# Reading a nanobody interface, change by change

The target is a TfoX N-terminal domain-containing protein from Hyphomicrobiales.

Target sequence: MTARKPTSAAPEAETRLYAAAVAATEGCELKGATMPYTSINGNMYSFLDKNGVVAIRLGEAERVELGQIGGEPYVHESGAAMKEYMSLPSSILADGKSAAGWLTRSLAFAATLKPKATARSKKA

Starting nanobody, numbered sequentially along the chain: QVQLVETGGGLVQAGGSLRLSCVASGGSGSIFLVGWFRQAPGKERDFVAGILMKDGYTYYQDSVKGRFTISRDNAKNTVYLQMNSLKPEDTAVYYCKALVLRKSSPKEGYEVWGRGTLVTVSS

Predicted structure:
Amino acid sequence: MTARKPTSAAPEAETRLYAAAVAATEGCELKGATMPYTSINGNMYSFLDKNGVVAIRLGEAERVELGQIGGEPYVHESGAAMKEYMSLPSSILADGKSAAGWLTRSLAFAATLKPKATARSKKA
Amino acid sequence: QVQLVETGGGLVQAGGSLRLSCVASGGSGSIFLVGWFRQAPGKERDFVAGILMKDGYTYYQDSVKGRFTISRDNAKNTVYLQMNSLKPEDTAVYYCKALVLRKSSPKEGYEVWGRGTLVTVSS
């Protein structure tokens, strides 16, 4: 992945790593400006917060697996836990193949969710 | 555009088994993931099981875990759902869905659904 102009509030290094991970992951499209994110059918499944933490949405089994290797339940800056979201360890974010693998699992989980109303008008 | 056809539905007694097939044909994209969904009478369509086509990673709704097995045969462009220990509450129209990545634009694909196959489990 070549460098893209950072527009995120997050640190530059994590912004570049997240953008590269999304670019390396088939089926994932980077969206957003201040807070970069990915979504399918109107359901967000990953994002980069202003502190440089990548959060990914996963099913229960995958959350347990990621937790065993350093992931933690993601907590919004308000203190509220975000349902189904885990932090992606920085060591995984730095390893593009590993990050792409986890983003792929996150996409697969999000694809099981009911589409949001606006996304339901989108057709192949 | 890829097309999906489900087969294998039918009537079976509780405790029985069925194997559903989802055969993909046509189109120029690659099938990235395939999922089975079901719609019981009066209910919304719900996720059942899914598989990532590249590495075979599988995932299941809790209510079917241990009873249903999703698998693939990439040479035949086919995904299977082996349904064992069937219960009357498994009665539904079963649909397969594929996320297909376009060859020229793999960052965004499209989803396609099959027409469904009816599974009826009698008590």

Every structure here is modelled, and every verdict on binding is a prediction drawn from those models, not a measurement.

## CDR2 and CDR3 across a helix, a strand and a loop

Where the changes L to F at position 52 and L to I at position 99 are made, the binder's predicted affinity falls steeply. In the starting design, L52 of CDR2 rests against the target's helical T104 and A108, and L99 of CDR3 against I40 on a target strand. The mutant cannot be placed reliably on the target, so there are no new contacts to inspect. Both replacements are hydrophobic, which suggests a problem of shape at one or both sites. The starting design remains the current lead.

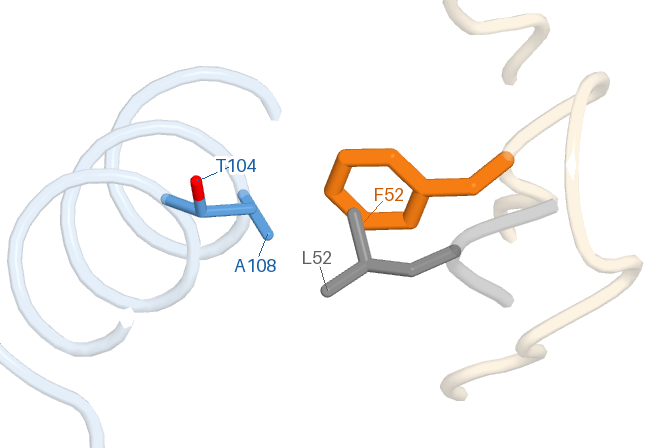
The change L to F at position 52, with the old side chain in gray, the new one in orange and target residues T104 and A108 in blue. Each close-up shows one of several predicted models, with close polar atoms joined by dashes; the text follows the consensus of the predictions, so the two can differ.

Carrying L to K at position 99, the nanobody is probably a far weaker binder than the current lead. Again no trustworthy complex emerges, but this time a single change is responsible. Leucine offers the target's I40 a nonpolar partner, whereas lysine would bring a charge that is likely costly to bury there. The leucine stays.

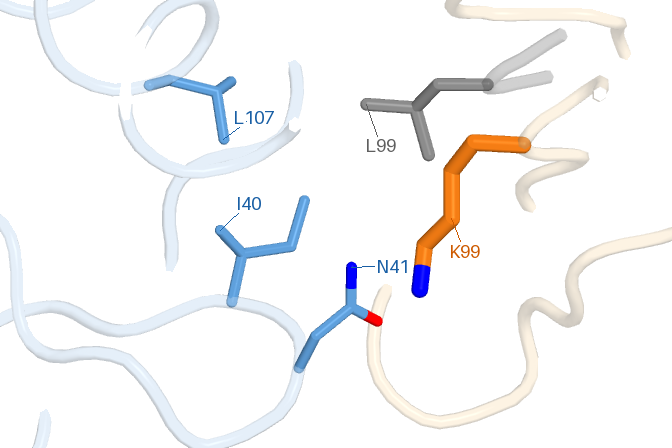
The change L to K at position 99, with target residues I40, N41 and L107.

All told, the mutant with G to T at position 109 is predicted to bind the target much more strongly. The glycine, in CDR3, has no lasting contact, while threonine grazes the target's G27 and I40, and the binder's L101 comes away from G27. Such light contacts hardly explain so large a gain. Threonine is more restricted than glycine, so it may also steady the loop. This mutant becomes the current lead.

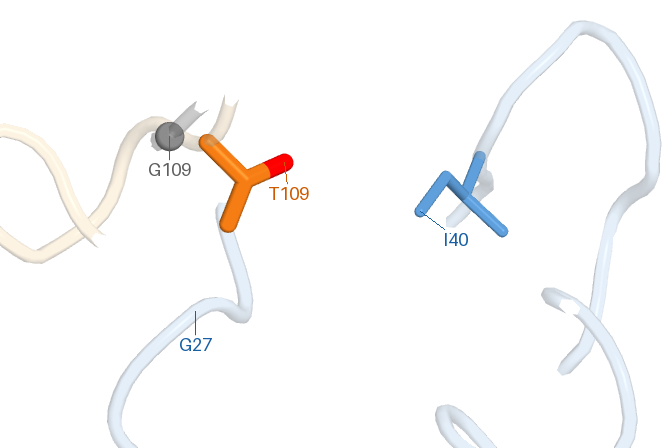
The change G to T at position 109, with target residues G27 and I40.

## CDR2 against the target helices, with changes in CDR3

For L to M at position 52 with R to W at position 102, the prediction is severely impaired binding. In the current lead, L52 lies against the target's T104, and R102 in CDR3 has no regular partner. The mutant's placement is too uncertain to read. A more flexible chain at 52 or a large, possibly exposed ring at 102 could be the cause, and neither is kept.

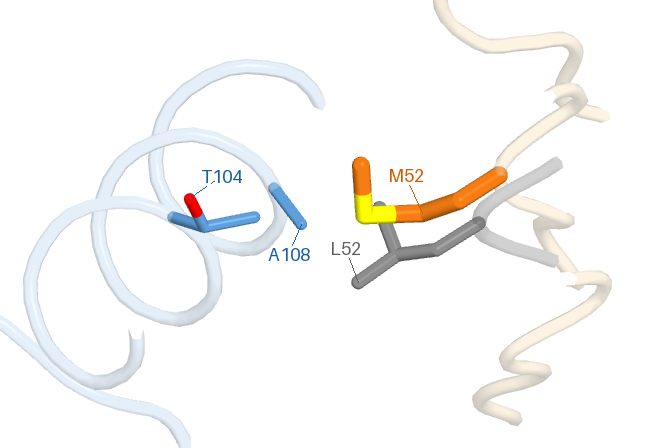
The change L to M at position 52, with target residues T104 and A108.

Where Y to R at position 57 joins L to K at position 101, computed affinity drops sharply. The binder's Y57, in CDR2, hydrogen-bonds to the target's E62 and leans on both E62 and R105, while its L101 touches the target's loop residue E26. Positive charges near these glutamates might look attractive, yet no dependable arrangement results. Lost packing, or repulsion from the target's R105, may outweigh any attraction. The current lead stands.

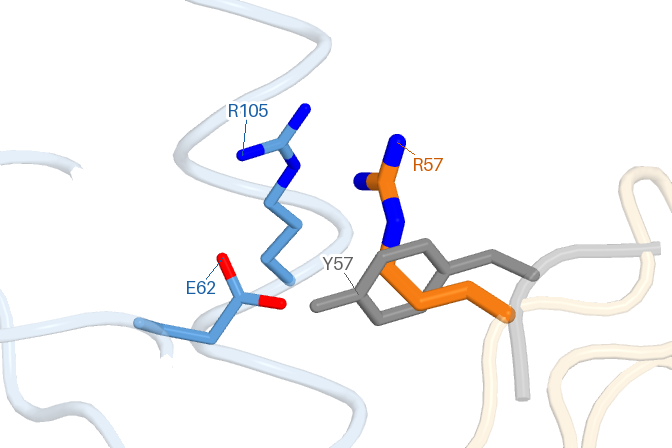
The change Y to R at position 57, with target residues E62 and R105.

Carrying Y to A at position 57 and E to G at position 111, the nanobody is expected to bind more weakly than the current lead. Neither new residue holds a contact, so the tyrosine's interactions go, as does the hydrogen bond from CDR3's E111 to the target's N41. The binder's F32 also leaves the target's E26, and its K97 loses a hydrogen bond to the backbone of the target's A111. The binder's Y59 takes over at the target's E62, which may cushion the loss. Both changes are dropped.

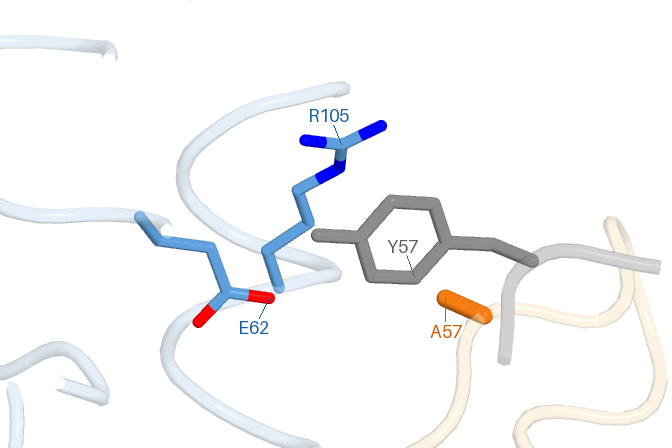
The change Y to A at position 57, with target residues E62 and R105.

## Around target residues L107 and A108

All told, the mutant with L to F at position 33 and E to V at position 108 binds more weakly in the model. In CDR1, leucine touches the target's A108, and phenylalanine extends that reach to A111 and T112. In CDR3, valine brushes the target's E29, where the glutamate has no firm contact. Elsewhere the binder's Y59 gains hydrogen bonds, but its Y57 loses the bond to the target's E62, and its F32 and E44 stop packing against the target's E26 and K114, respectively. The larger ring may shift the whole interface, though the two changes cannot be separated. Neither is kept.

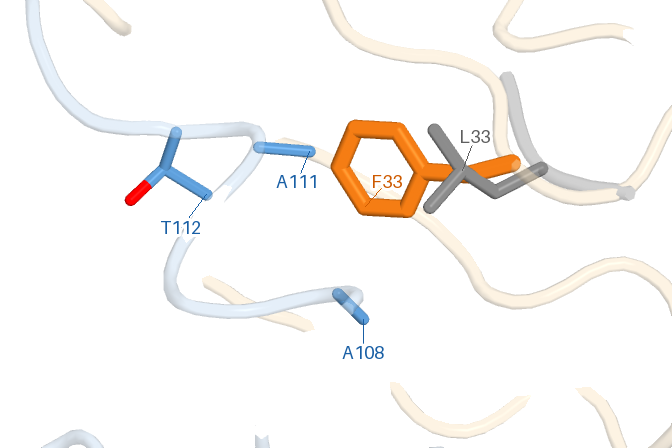
The change L to F at position 33, with target residues A108, A111 and T112.

For L to F at position 101 with T to S at position 109, the model gives greatly impaired binding. Phenylalanine keeps the leucine's contact with the target's E26 and adds G27 and L107, while serine loses the threonine's light touch on the target's G27 and I40. Other contacts rearrange, with the binder's F32 leaving the target's E26 and its L52 moving from the target's T104 to A108. Losing the threonine methyl group could undo the earlier gain, but the ring may be equally to blame. The current lead is unchanged.

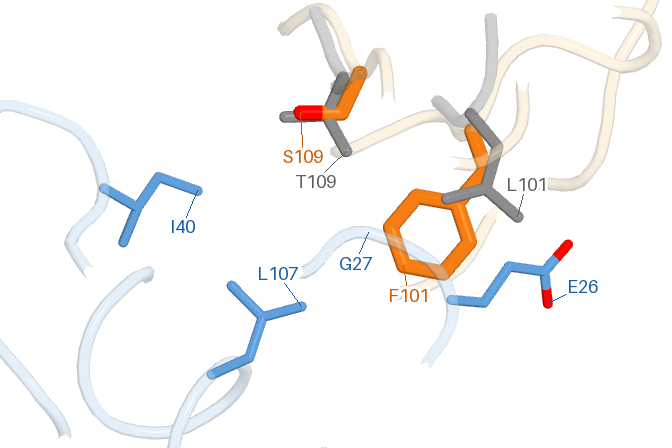
The changes L to F at position 101 and T to S at position 109, with target residues E26, G27, I40 and L107.

## The middle of CDR3 and the CDR2 tyrosine

Where the change R to P at position 102 is made, predicted affinity plunges. The arginine has no persistent target contact, yet the mutant has no credible position on the target, so contacts do not explain the result. Proline restricts the backbone and lacks an amide hydrogen, and it may distort CDR3. The arginine stays.

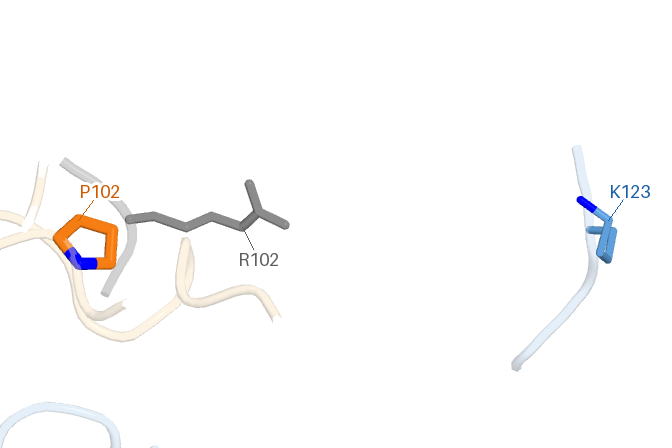
The change R to P at position 102, with target residue K123.

Carrying Y to L at position 57 and R to A at position 102, the nanobody is predicted to be a much weaker binder than the current lead. Leucine still meets the target's R105 but gives up E62, having no hydroxyl to offer it. Alanine, like the arginine, makes no stable contact, and the binder's F32 and E44 again lose packing. The missing hydrogen bond is a plausible cause, although R102 may also support its loop indirectly. Both changes are discarded.

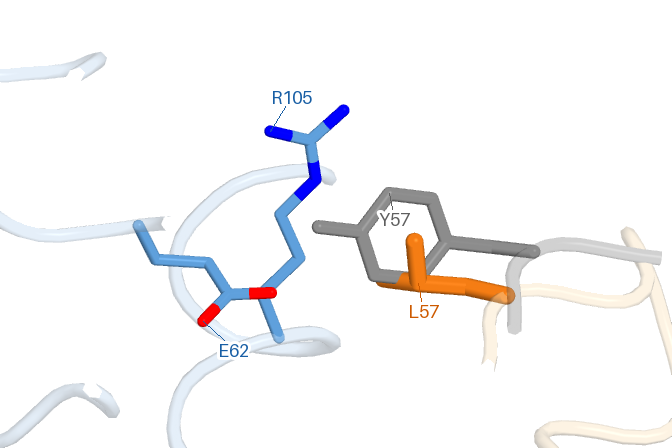
The change Y to L at position 57, with target residues E62 and R105.

## The target's E26 loop and T104 helix

All told, the mutant with L to I at position 52 and K to R at position 107 is computed to bind more strongly. Leucine touches only the target's T104, whereas isoleucine, which branches nearer the backbone, fits against T104, R105 and A108. In CDR3, lysine hydrogen-bonds to the target backbone at V22, A23, T25 and C28, while arginine merely skims G27, C28 and E29. Better helix packing may offset those lost bonds, but this mutant alone cannot assign the credit. It becomes the current lead, with both changes.

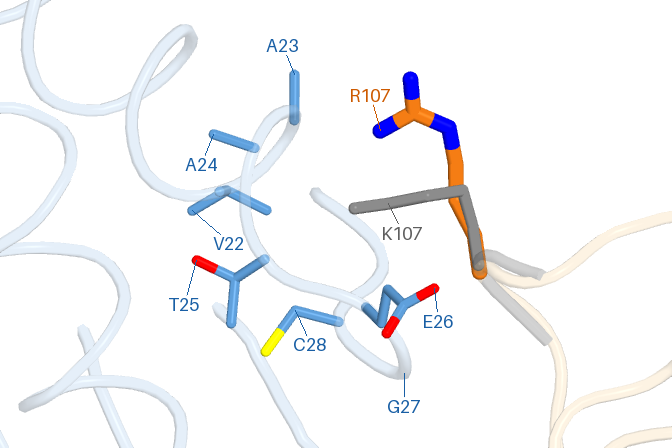
The change K to R at position 107, with target residues V22 through C28.

For S to R at position 30 with F to L at position 32, the prediction is improved binding. Both sit in CDR1. The serine has no settled partner, but arginine reaches the target's E26 and forms a salt bridge. Leucine keeps the phenylalanine's contact with E26 while giving up the target's T104 and L107. Meanwhile the binder's L33 picks up the target's L107, and its R107 settles against the target's E29. The charge pair, the smaller side chain or both may help, and the mutant becomes the current lead.

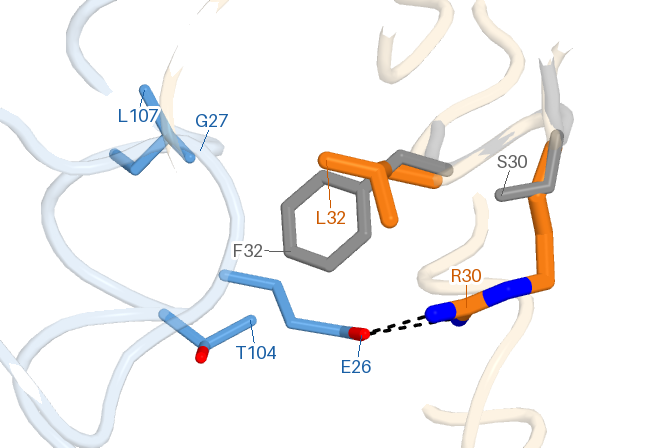
The changes S to R at position 30 and F to L at position 32, with target residues E26, G27, T104 and L107.

## CDR2 and the later stretch of CDR3

Where Y to M at position 57 accompanies Y to K at position 110, modelled affinity declines. Methionine, like leucine earlier, retains the target's R105 but loses E62. In CDR3, Y110 rests on A124 at the target's C terminus, and lysine does not maintain that contact. Either missing tyrosine could account for the result, and the current lead keeps both.

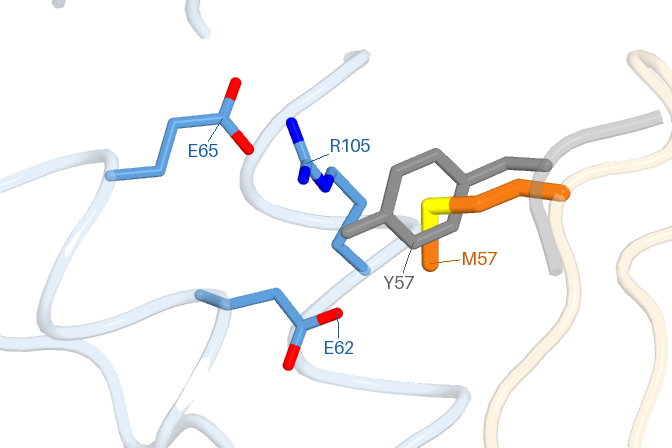
The change Y to M at position 57, with target residues E62, E65 and R105.

Carrying I to W at position 52 and Y to L at position 110, the nanobody is expected to bind far more weakly than the current lead. The changes replace the isoleucine that fits the target's T104, R105 and A108 and the tyrosine on its A124, and the resulting complex is too uncertain to interpret. Tryptophan is plausibly too bulky against the helix, though position 110 may contribute. Neither change is kept.

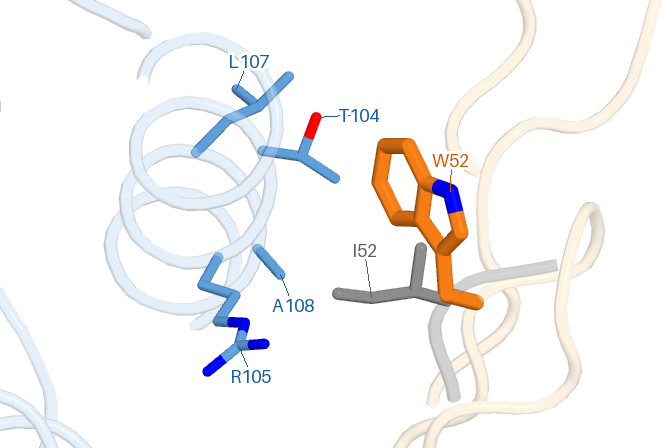
The change I to W at position 52, with target residues T104, R105, L107 and A108.

All told, the mutant with R to K at position 107 is predicted to bind about as well as the current lead. The restored lysine lies against the target's E29, just as arginine does, without regaining its earlier backbone hydrogen bonds. Either long, positive side chain seems to suit this acidic neighbour. That hints that isoleucine 52 drove the earlier paired gain, although CDR1 has changed in between. The current lead keeps its arginine.

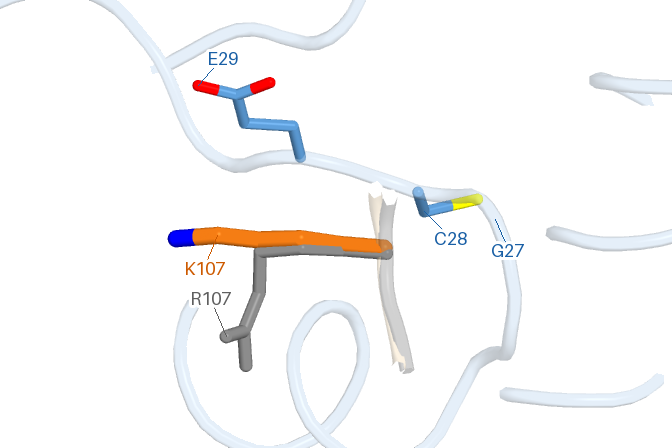
The change R to K at position 107, with target residues G27, C28 and E29.

## The whole interface

The best design combines S to R at position 30, F to L at position 32, L to I at position 52, K to R at position 107 and G to T at position 109. Its interface is modelled with confidence, and it is predicted to bind far better than the starting nanobody.

Final sequence: QVQLVETGGGLVQAGGSLRLSCVASGGSGRILLVGWFRQAPGKERDFVAGIIMKDGYTYYQDSVKGRFTISRDNAKNTVYLQMNSLKPEDTAVYYCKALVLRKSSPRETYEVWGRGTLVTVSS

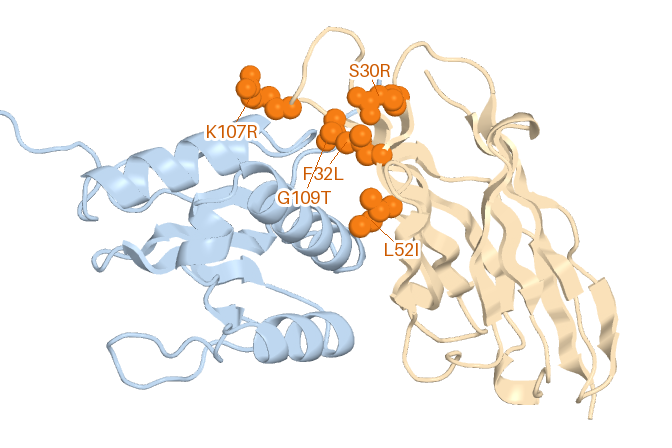
The final complex, with the target in pale blue, the binder in pale orange and the side chains that differ from the start as orange spheres.

Along the target helix from T104 to T112, the predictions favor medium-sized aliphatic side chains, with leucine at binder position 33 and isoleucine at 52, supported by the binder's F37, F47 and Y59. They favor leucine at 99 against the target's I40, and threonine at 109, the clearest gain from a single change. Tyrosine at 57 supplies both packing and a hydrogen bond to the target's E62, and every mutant replacing it fares worse, though each carries a second change.

At the target's acidic loop, the predictions favor arginine at 30 together with leucine at 32, and accept arginine or lysine at 107. The best model also keeps polar links from the binder's E44, K97 and E111 to the target's K114, A111 backbone and N41, respectively, and a backbone bond from the binder's P106 to the target's G27.

The predictions argue most directly against lysine at 99 and proline at 102. With less certainty, because the changes come in pairs, they also discourage aromatic rings at 33, 52 and 101, other replacements of R102, and the loss of Y110 or E111. A larger side chain that touches more of this target can still come with weaker predicted binding, so judge each change by what happens across the whole interface.